Mutating a nanobody against a Synergistales nucleotidyltransferase domain protein

The target was a nucleotidyltransferase domain-containing protein from Synergistales.

Target sequence: MRMDHTKDFLLDIRKAVDAVLKSGLDIEAIYLFGSYAYGEPNEASDIDLYVVLSDDSKSQIRAIDAMEKIGMEIFKSDVYNVEILAGFADDFLSRTSLPTIEKTISDKGVVLYERSA

Starting nanobody, numbered sequentially rather than by an antibody scheme: QVQLVETGGGLVQAGGSLRLSCAASGNIGKMVAMGWYRQAPGKQRELVAAIINDNVTEYADSVQGRFTISRDNAKNAVYLQMNSLTPEDTAVYFCNALFLRAAGIPGEFWYWGQGTQVTVSS

Co-folded model of the target and the binder:
Amino acid sequence: MRMDHTKDFLLDIRKAVDAVLKSGLDIEAIYLFGSYAYGEPNEASDIDLYVVLSDDSKSQIRAIDAMEKIGMEIFKSDVYNVEILAGFADDFLSRTSLPTIEKTISDKGVVLYERSA
Amino acid sequence: QVQLVETGGGLVQAGGSLRLSCAASGNIGKMVAMGWYRQAPGKQRELVAAIINDNVTEYADSVQGRFTISRDNAKNAVYLQMNSLTPEDTAVYFCNALFLRAAGIPGEFWYWGQGTQVTVSS
Repeated sequence: MRMDHTKDFLLDIRKAVDAVLKSGLDIEAIYLFGSYAYGEPNEASDIDLYVVLSDDSKSQIRAIDAMEKIGMEIFKSDVYNVEILAGFADDFLSRTSLPTIEKTISDKGVVLYERSA
Repeated sequence: QVQLVETGGGLVQAGGSLRLSCAASGNIGKMVAMGWYRQAPGKQRELVAAIINDNVTEYADSVQGRFTISRDNAKNAVYLQMNSLTPEDTAVYFCNALFLRAAGIPGEFWYWGQGTQVTVSS
């Protein structure tokens, strides 16, 4: 059964965070970015998440493979309007010194999860 | 843990206004998003207004332009100003808050209040 998920995006965000953490990946942080974090979302807007992966996991998985794994967990949670980016912590941090999406996320994003609060 | 308490409900005539308040107390972490839901008899609970961080707001189509959500971070509170009320707005209104989730911190990261009744008479 499919519900109109755009009507309860708070529940969708919660489900997506749970799915990321259930993926088994070594997660440093999860950011909400895009229109739901600092724009004007509408019915067509996706929930945009950036997942910061532990650098310790670089030898075990590529970022694109992590994104696929996370996407599968979110899909299994019946959440269909979420876009996932992922990057390792060193890469995320280094890119915040340049005019990148990571800088925007660092400046304006909403932290939903972090390993050491 | 965290407790959310709604106040400000009551009986009002159609065309009138009410202001709901939701105050958070207890072992409060960072509130990253807050919402007002409502449930009318025989209907599913629906999200009517949400605020993410301090400034991104969203509203159900049925309340757009009539309801305004806001928050006061110093008081750990969220408000719902409801104007131009109609009998179709009659429901129990619930506050919900989503908190920053951190490793090793026990408990839930989102919470519900007990609800407050709003009744709009024609």

All structures and outcomes described here are computed predictions, plausible but untested by experiment.

The first mutant was V32P+N55D. Binder V32, in CDR1, rested against target V110, while N55, in CDR2, only grazed target A37. The mutant ranked far lower than the starting design, which remained the current lead. No reliable binding pose emerged. Proline may have distorted CDR1, but its effect could not be separated from that of the new charge.

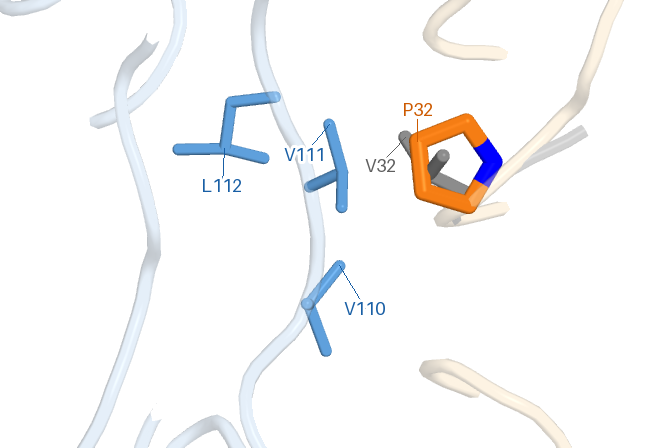
V32P beside target V110, V111 and L112, with the old side chain in gray, the new one in orange and target residues in blue. Only one of the repeated predictions is pictured each time, with dashes for its possible hydrogen bonds; only those that persist from model to model count as bonds in the text.

G35Y+L100R changed a CDR1 glycine that brushed target L10 and a CDR3 leucine that lay along the target strand from V111 to E114. It was predicted to diminish binding sharply, and again gave no dependable pose. Tyrosine may have been too large for the glycine's space, or arginine a poor substitute for nonpolar packing.

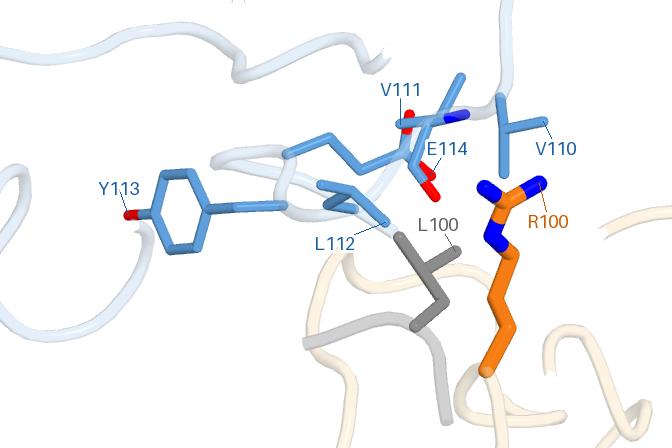
L100R laid onto the earlier design's pose, near target V110 to E114.

A103D replaced a CDR3 alanine that touched target Y113 and R115 and made a backbone hydrogen bond with target E114. This single mutation ranked much lower. The pose shifted, and the aspartate's backbone bonded to target S116 instead, while binder R101 lost its backbone bond to target L112. A charge here probably disrupted the pairing of CDR3 with the target strand.

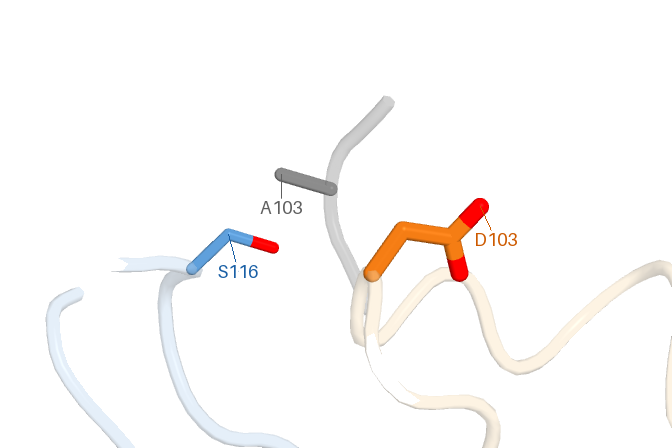
A103D near target S116, with the old binder laid onto the new pose.

A33I enlarged a CDR1 residue that scarcely reached target L10. The mutant ranked lower. Isoleucine packed against target L10 and I13, but CDR3 lost contacts with target R14, L112 and E114. The added bulk seems to have displaced more useful interactions than it supplied.

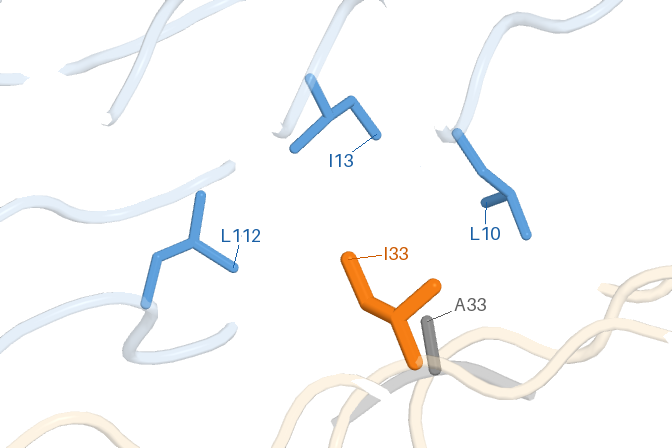
A33I with target L10, I13 and L112.

Next came E58F+R101L+A102R. Binder E58, in CDR2, touched target F9 and P41. In CDR3, R101 formed a salt bridge with target D18, packed on target L21 and Y113, and bonded to the backbone of target L112 and E114, while A102 touched target A117. The combination was predicted to boost binding and became the current lead. Binder F58 contacted target F9, L101 kept the backbone bonds and the Y113 contact, and R102 formed a salt bridge with target E114. The new charge pair or the nonpolar residue at 58 may have helped, and the D18 bridge was evidently dispensable in this setting.

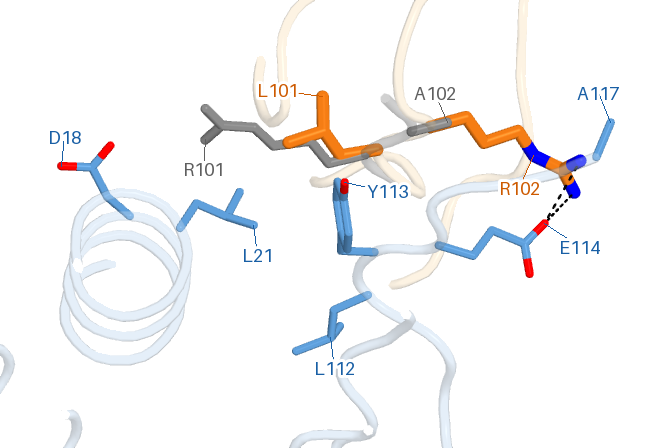
R101L and A102R with target D18, L21, L112 to E114 and A117.

F58I+W110E altered the phenylalanine on target F9 and a CDR3 tryptophan lying against target R14. It ranked higher and took over as the current lead. Binder I58 reached target F9, Y36 and P41, and E110 made a salt bridge with target R14. Isoleucine plausibly fitted the nonpolar patch better, though either mutation could have driven the gain.

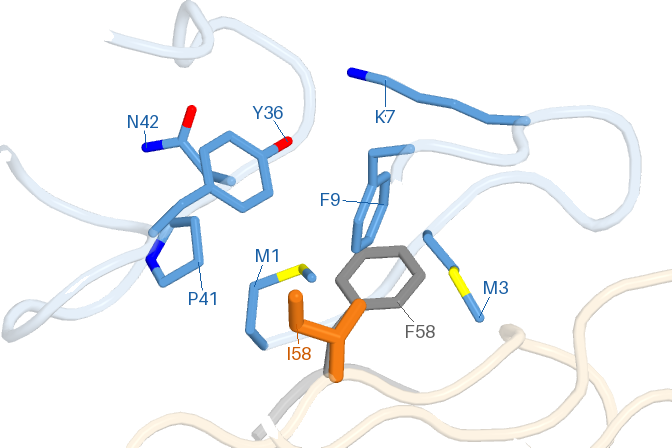
F58I among target residues including F9, Y36 and P41.

V56S changed a CDR2 valine nestled against target Y36, A37, Y38 and P41. Predicted binding was greatly diminished. Serine hydrogen-bonded to the backbone of target S35, Y36 and G39, but kept only the P41 packing. Polar groups give up bonds to water when buried, so the new bonds probably could not repay the lost nonpolar contact.

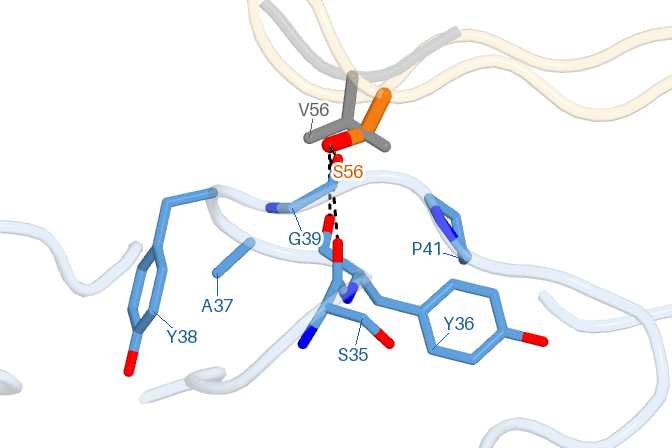
V56S beside target S35 to G39 and P41.

In A50F+L98E, the CDR2 alanine had packed on target L10, and the CDR3 leucine had lightly touched target L10 and I13. This pair ranked far below the current lead. Binder F50 still met L10 and E98 hardly did, but the pose moved and binder I52 lost target Y36. Crowding by the ring, or a charge near nonpolar residues, could explain the drop.

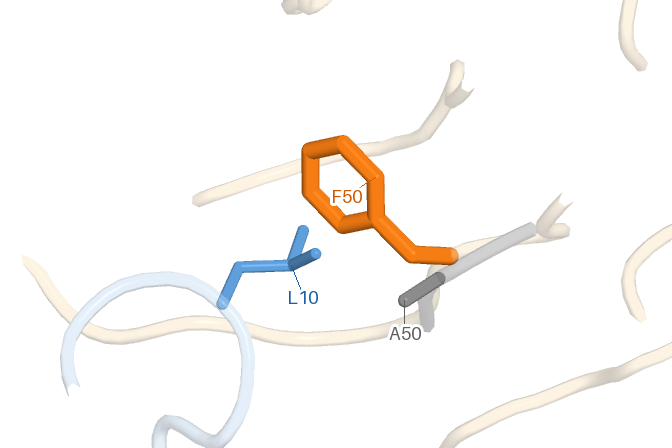
A50F next to target L10.

Y59I+L101F+E110R changed a CDR2 tyrosine with no stable target contact, the leucine on target Y113, and the glutamate paired with target R14. It was predicted to diminish binding. Binder I59 grazed target M1 and M3, and F101 added target V17, but R110 barely reached R14 and binder A103 lost its backbone bond to target E114. Repulsion between the two arginines was a likely contributor.

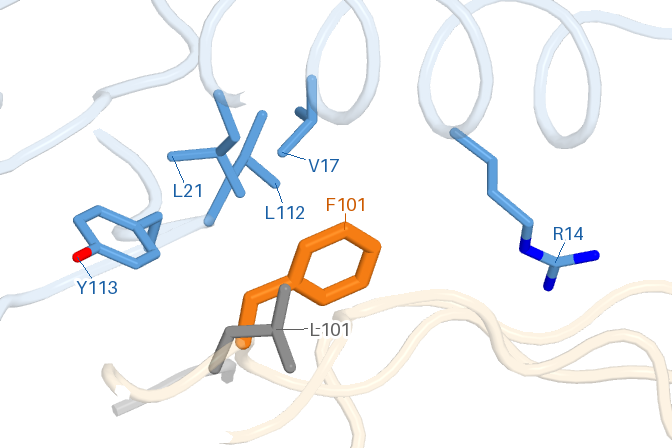
L101F with target R14, V17, L21, L112 and Y113.

N53G+V56A+I58D affected three CDR2 residues, with N53 resting on target V110 and the other two covering the patch around target Y36 and P41. The mutant ranked lower. Binder G53 and A56 made only faint contact, and D58 touched target M3, F9 and P41 but not Y36. As with V56S, reduced nonpolar coverage may have been the cost.

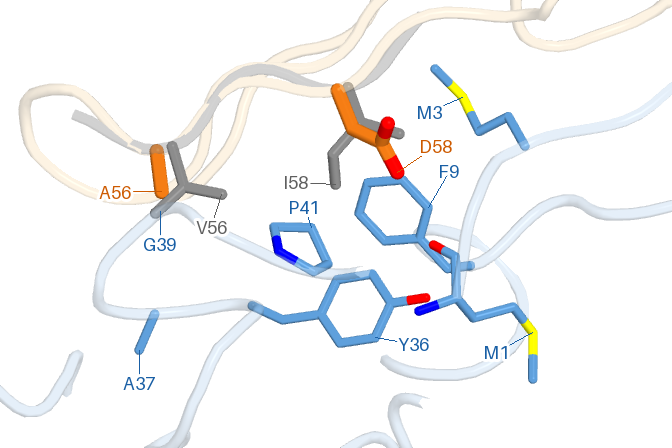
I58D and V56A near target F9, Y36, A37, G39 and P41.

E110N removed the binder charge that formed a salt bridge with target R14. It ranked higher, and the current lead now carried N110. Asparagine still packed against R14, which gained a hydrogen bond from binder N96 and contact with binder L98. A smaller, neutral residue apparently let its neighbours engage the arginine, outweighing the salt bridge.

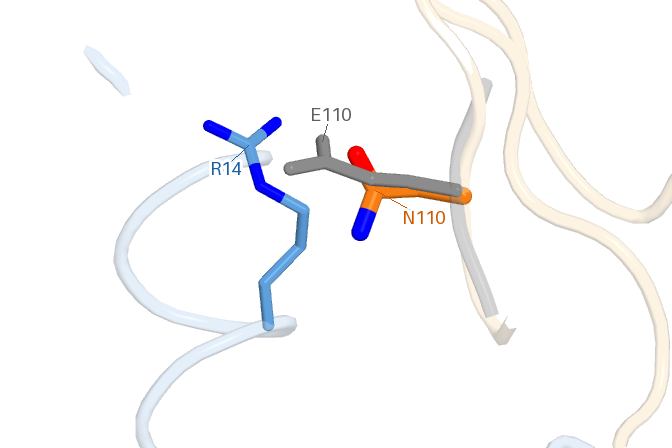
E110N beside target R14.

L98M+F109Y changed the leucine on target R14 and a CDR3 phenylalanine seated against target I13, R14, V17 and L112. The model predicted diminished binding. Binder M98 added contact with I13, whereas Y109 traded its packing for hydrogen bonds to target D18 and the R14 backbone. The hydroxyl may have drawn the ring away from its nonpolar seat.

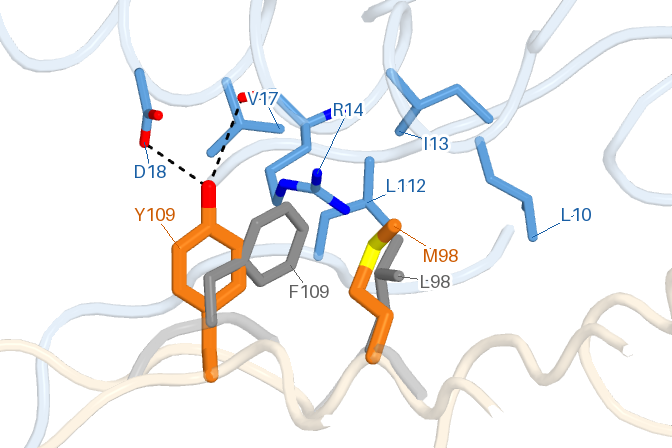
F109Y and L98M with target L10, I13, R14, V17, D18 and L112.

N96E+L98W+N110Y replaced three CDR3 residues surrounding target R14. It ranked much lower. Binder E96 formed a salt bridge with R14, W98 packed on target L10, I13 and R14, and Y110 stayed against R14. However, binder F109 lost target I13 and binder V32 lost target L112, suggesting that the larger side chains crowded the site.

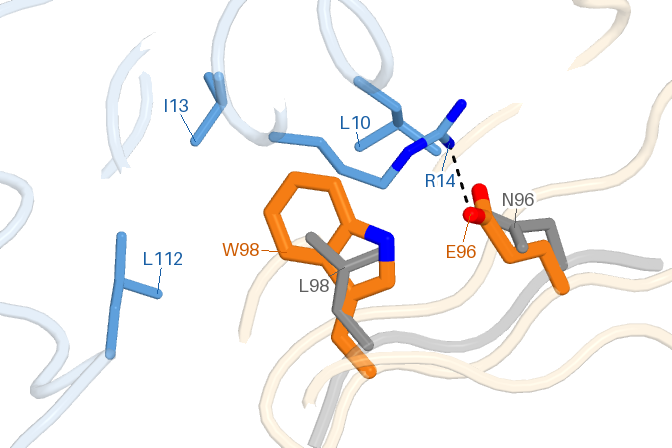
L98W and N96E with target L10, I13, R14 and L112.

I58L+L100I+L101I swapped isomers at the patch around target F9 and along the target strand from V111 to E114. A large drop in binding was predicted. Binder L58 and I101 kept their predecessors' contacts, but I100 retained only V111, and binder A103 lost target R115. Branching close to the backbone may have suited position 100 poorly.

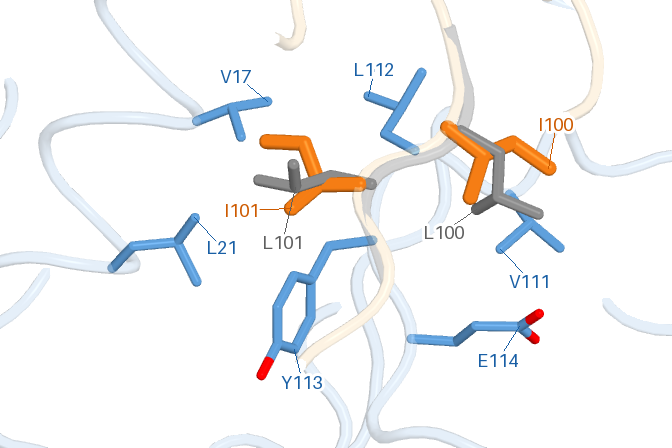
L101I and L100I with target V17, L21 and V111 to E114.

I58V+L100F changed the isoleucine on target F9, Y36 and P41 and the leucine on the target strand. This mutant ranked below the current lead. Binder F100 touched the same strand residues as leucine, while V58 reached only F9. Valine was perhaps too short, although the ring may also have fitted less well.

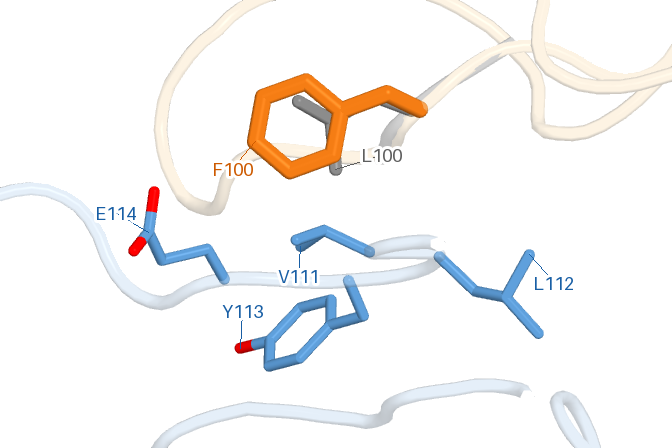
L100F along target V111 to E114.

G35F+R102D altered the glycine near target L10 and the arginine paired with target E114. It ranked far lower, with no trustworthy pose. Aspartate would be expected to repel E114, and the similar result with G35Y+L100R hinted that position 35 had no room for a ring.

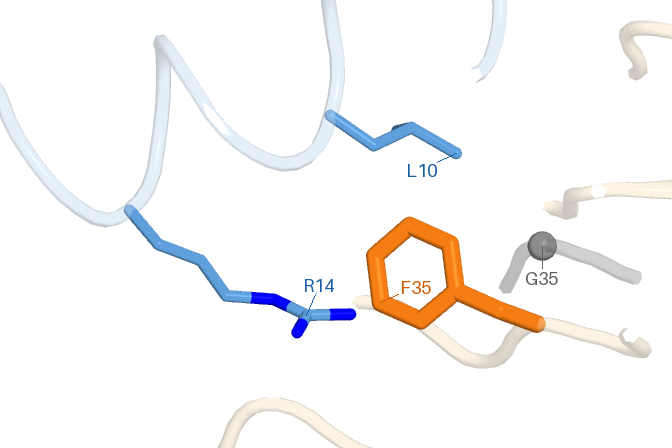
G35F near target L10 and R14.

L100I+L101W+A103S changed three binder residues that together lined the target from V111 to R115. It was predicted to diminish binding. Binder W101 added target L21 and S103 bonded to target S116, but S103 lost target R115 and I100 lost target L112 and Y113. Isoleucine at 100 again covered less of the strand, a possible cause of the decline.

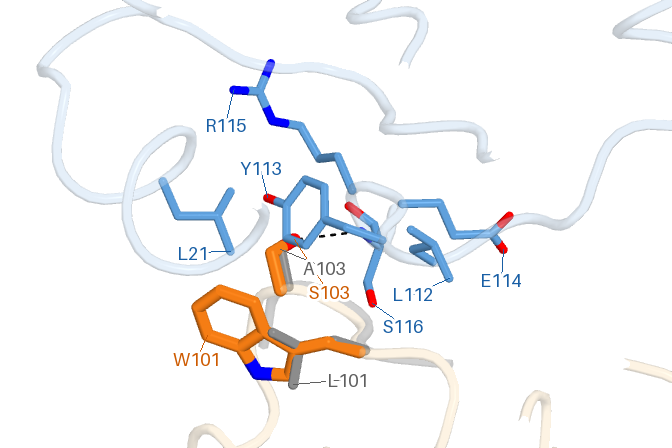
L101W and A103S with target L21 and L112 to S116.

The best design overall was the E110N mutant, which differed from the start by E58I+R101L+A102R+W110N. It ranked far higher than the starting nanobody, and its interface was predicted with confidence.

Final sequence: QVQLVETGGGLVQAGGSLRLSCAASGNIGKMVAMGWYRQAPGKQRELVAAIINDNVTIYADSVQGRFTISRDNAKNAVYLQMNSLTPEDTAVYFCNALFLLRAGIPGEFNYWGQGTQVTVSS

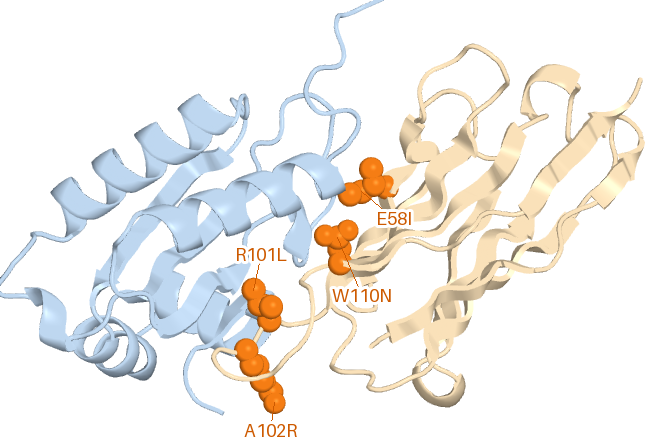
The final complex, with the target in pale blue, the binder in pale orange and side chains that differ from the start as orange spheres.

Taken together, the predictions favored a CDR3 paired with the target strand from V111 to E114, through backbone bonds from binder positions 101 and 103. They preferred leucine at 100 and 101, arginine at 102 opposite target E114, and alanine at 103. In CDR2, they favored valine at 56 and isoleucine at 58 over the patch formed by target F9, Y36, Y38 and P41. Around target R14, the preferred binder residues were neutral N96, L98 and N110, with F109 packing against target I13, V17 and L112.

The predictions argued against bulk at binder positions 33, 35 and 50 near target L10, polar replacements at 56 or 109, aspartate at 103, and like charges facing target R14 or E114. Only the effects of A33I, V56S, A103D and E110N were isolated, so the other preferences were less certain. New hydrogen bonds and salt bridges generally did not improve the ranking when they came at the expense of existing packing.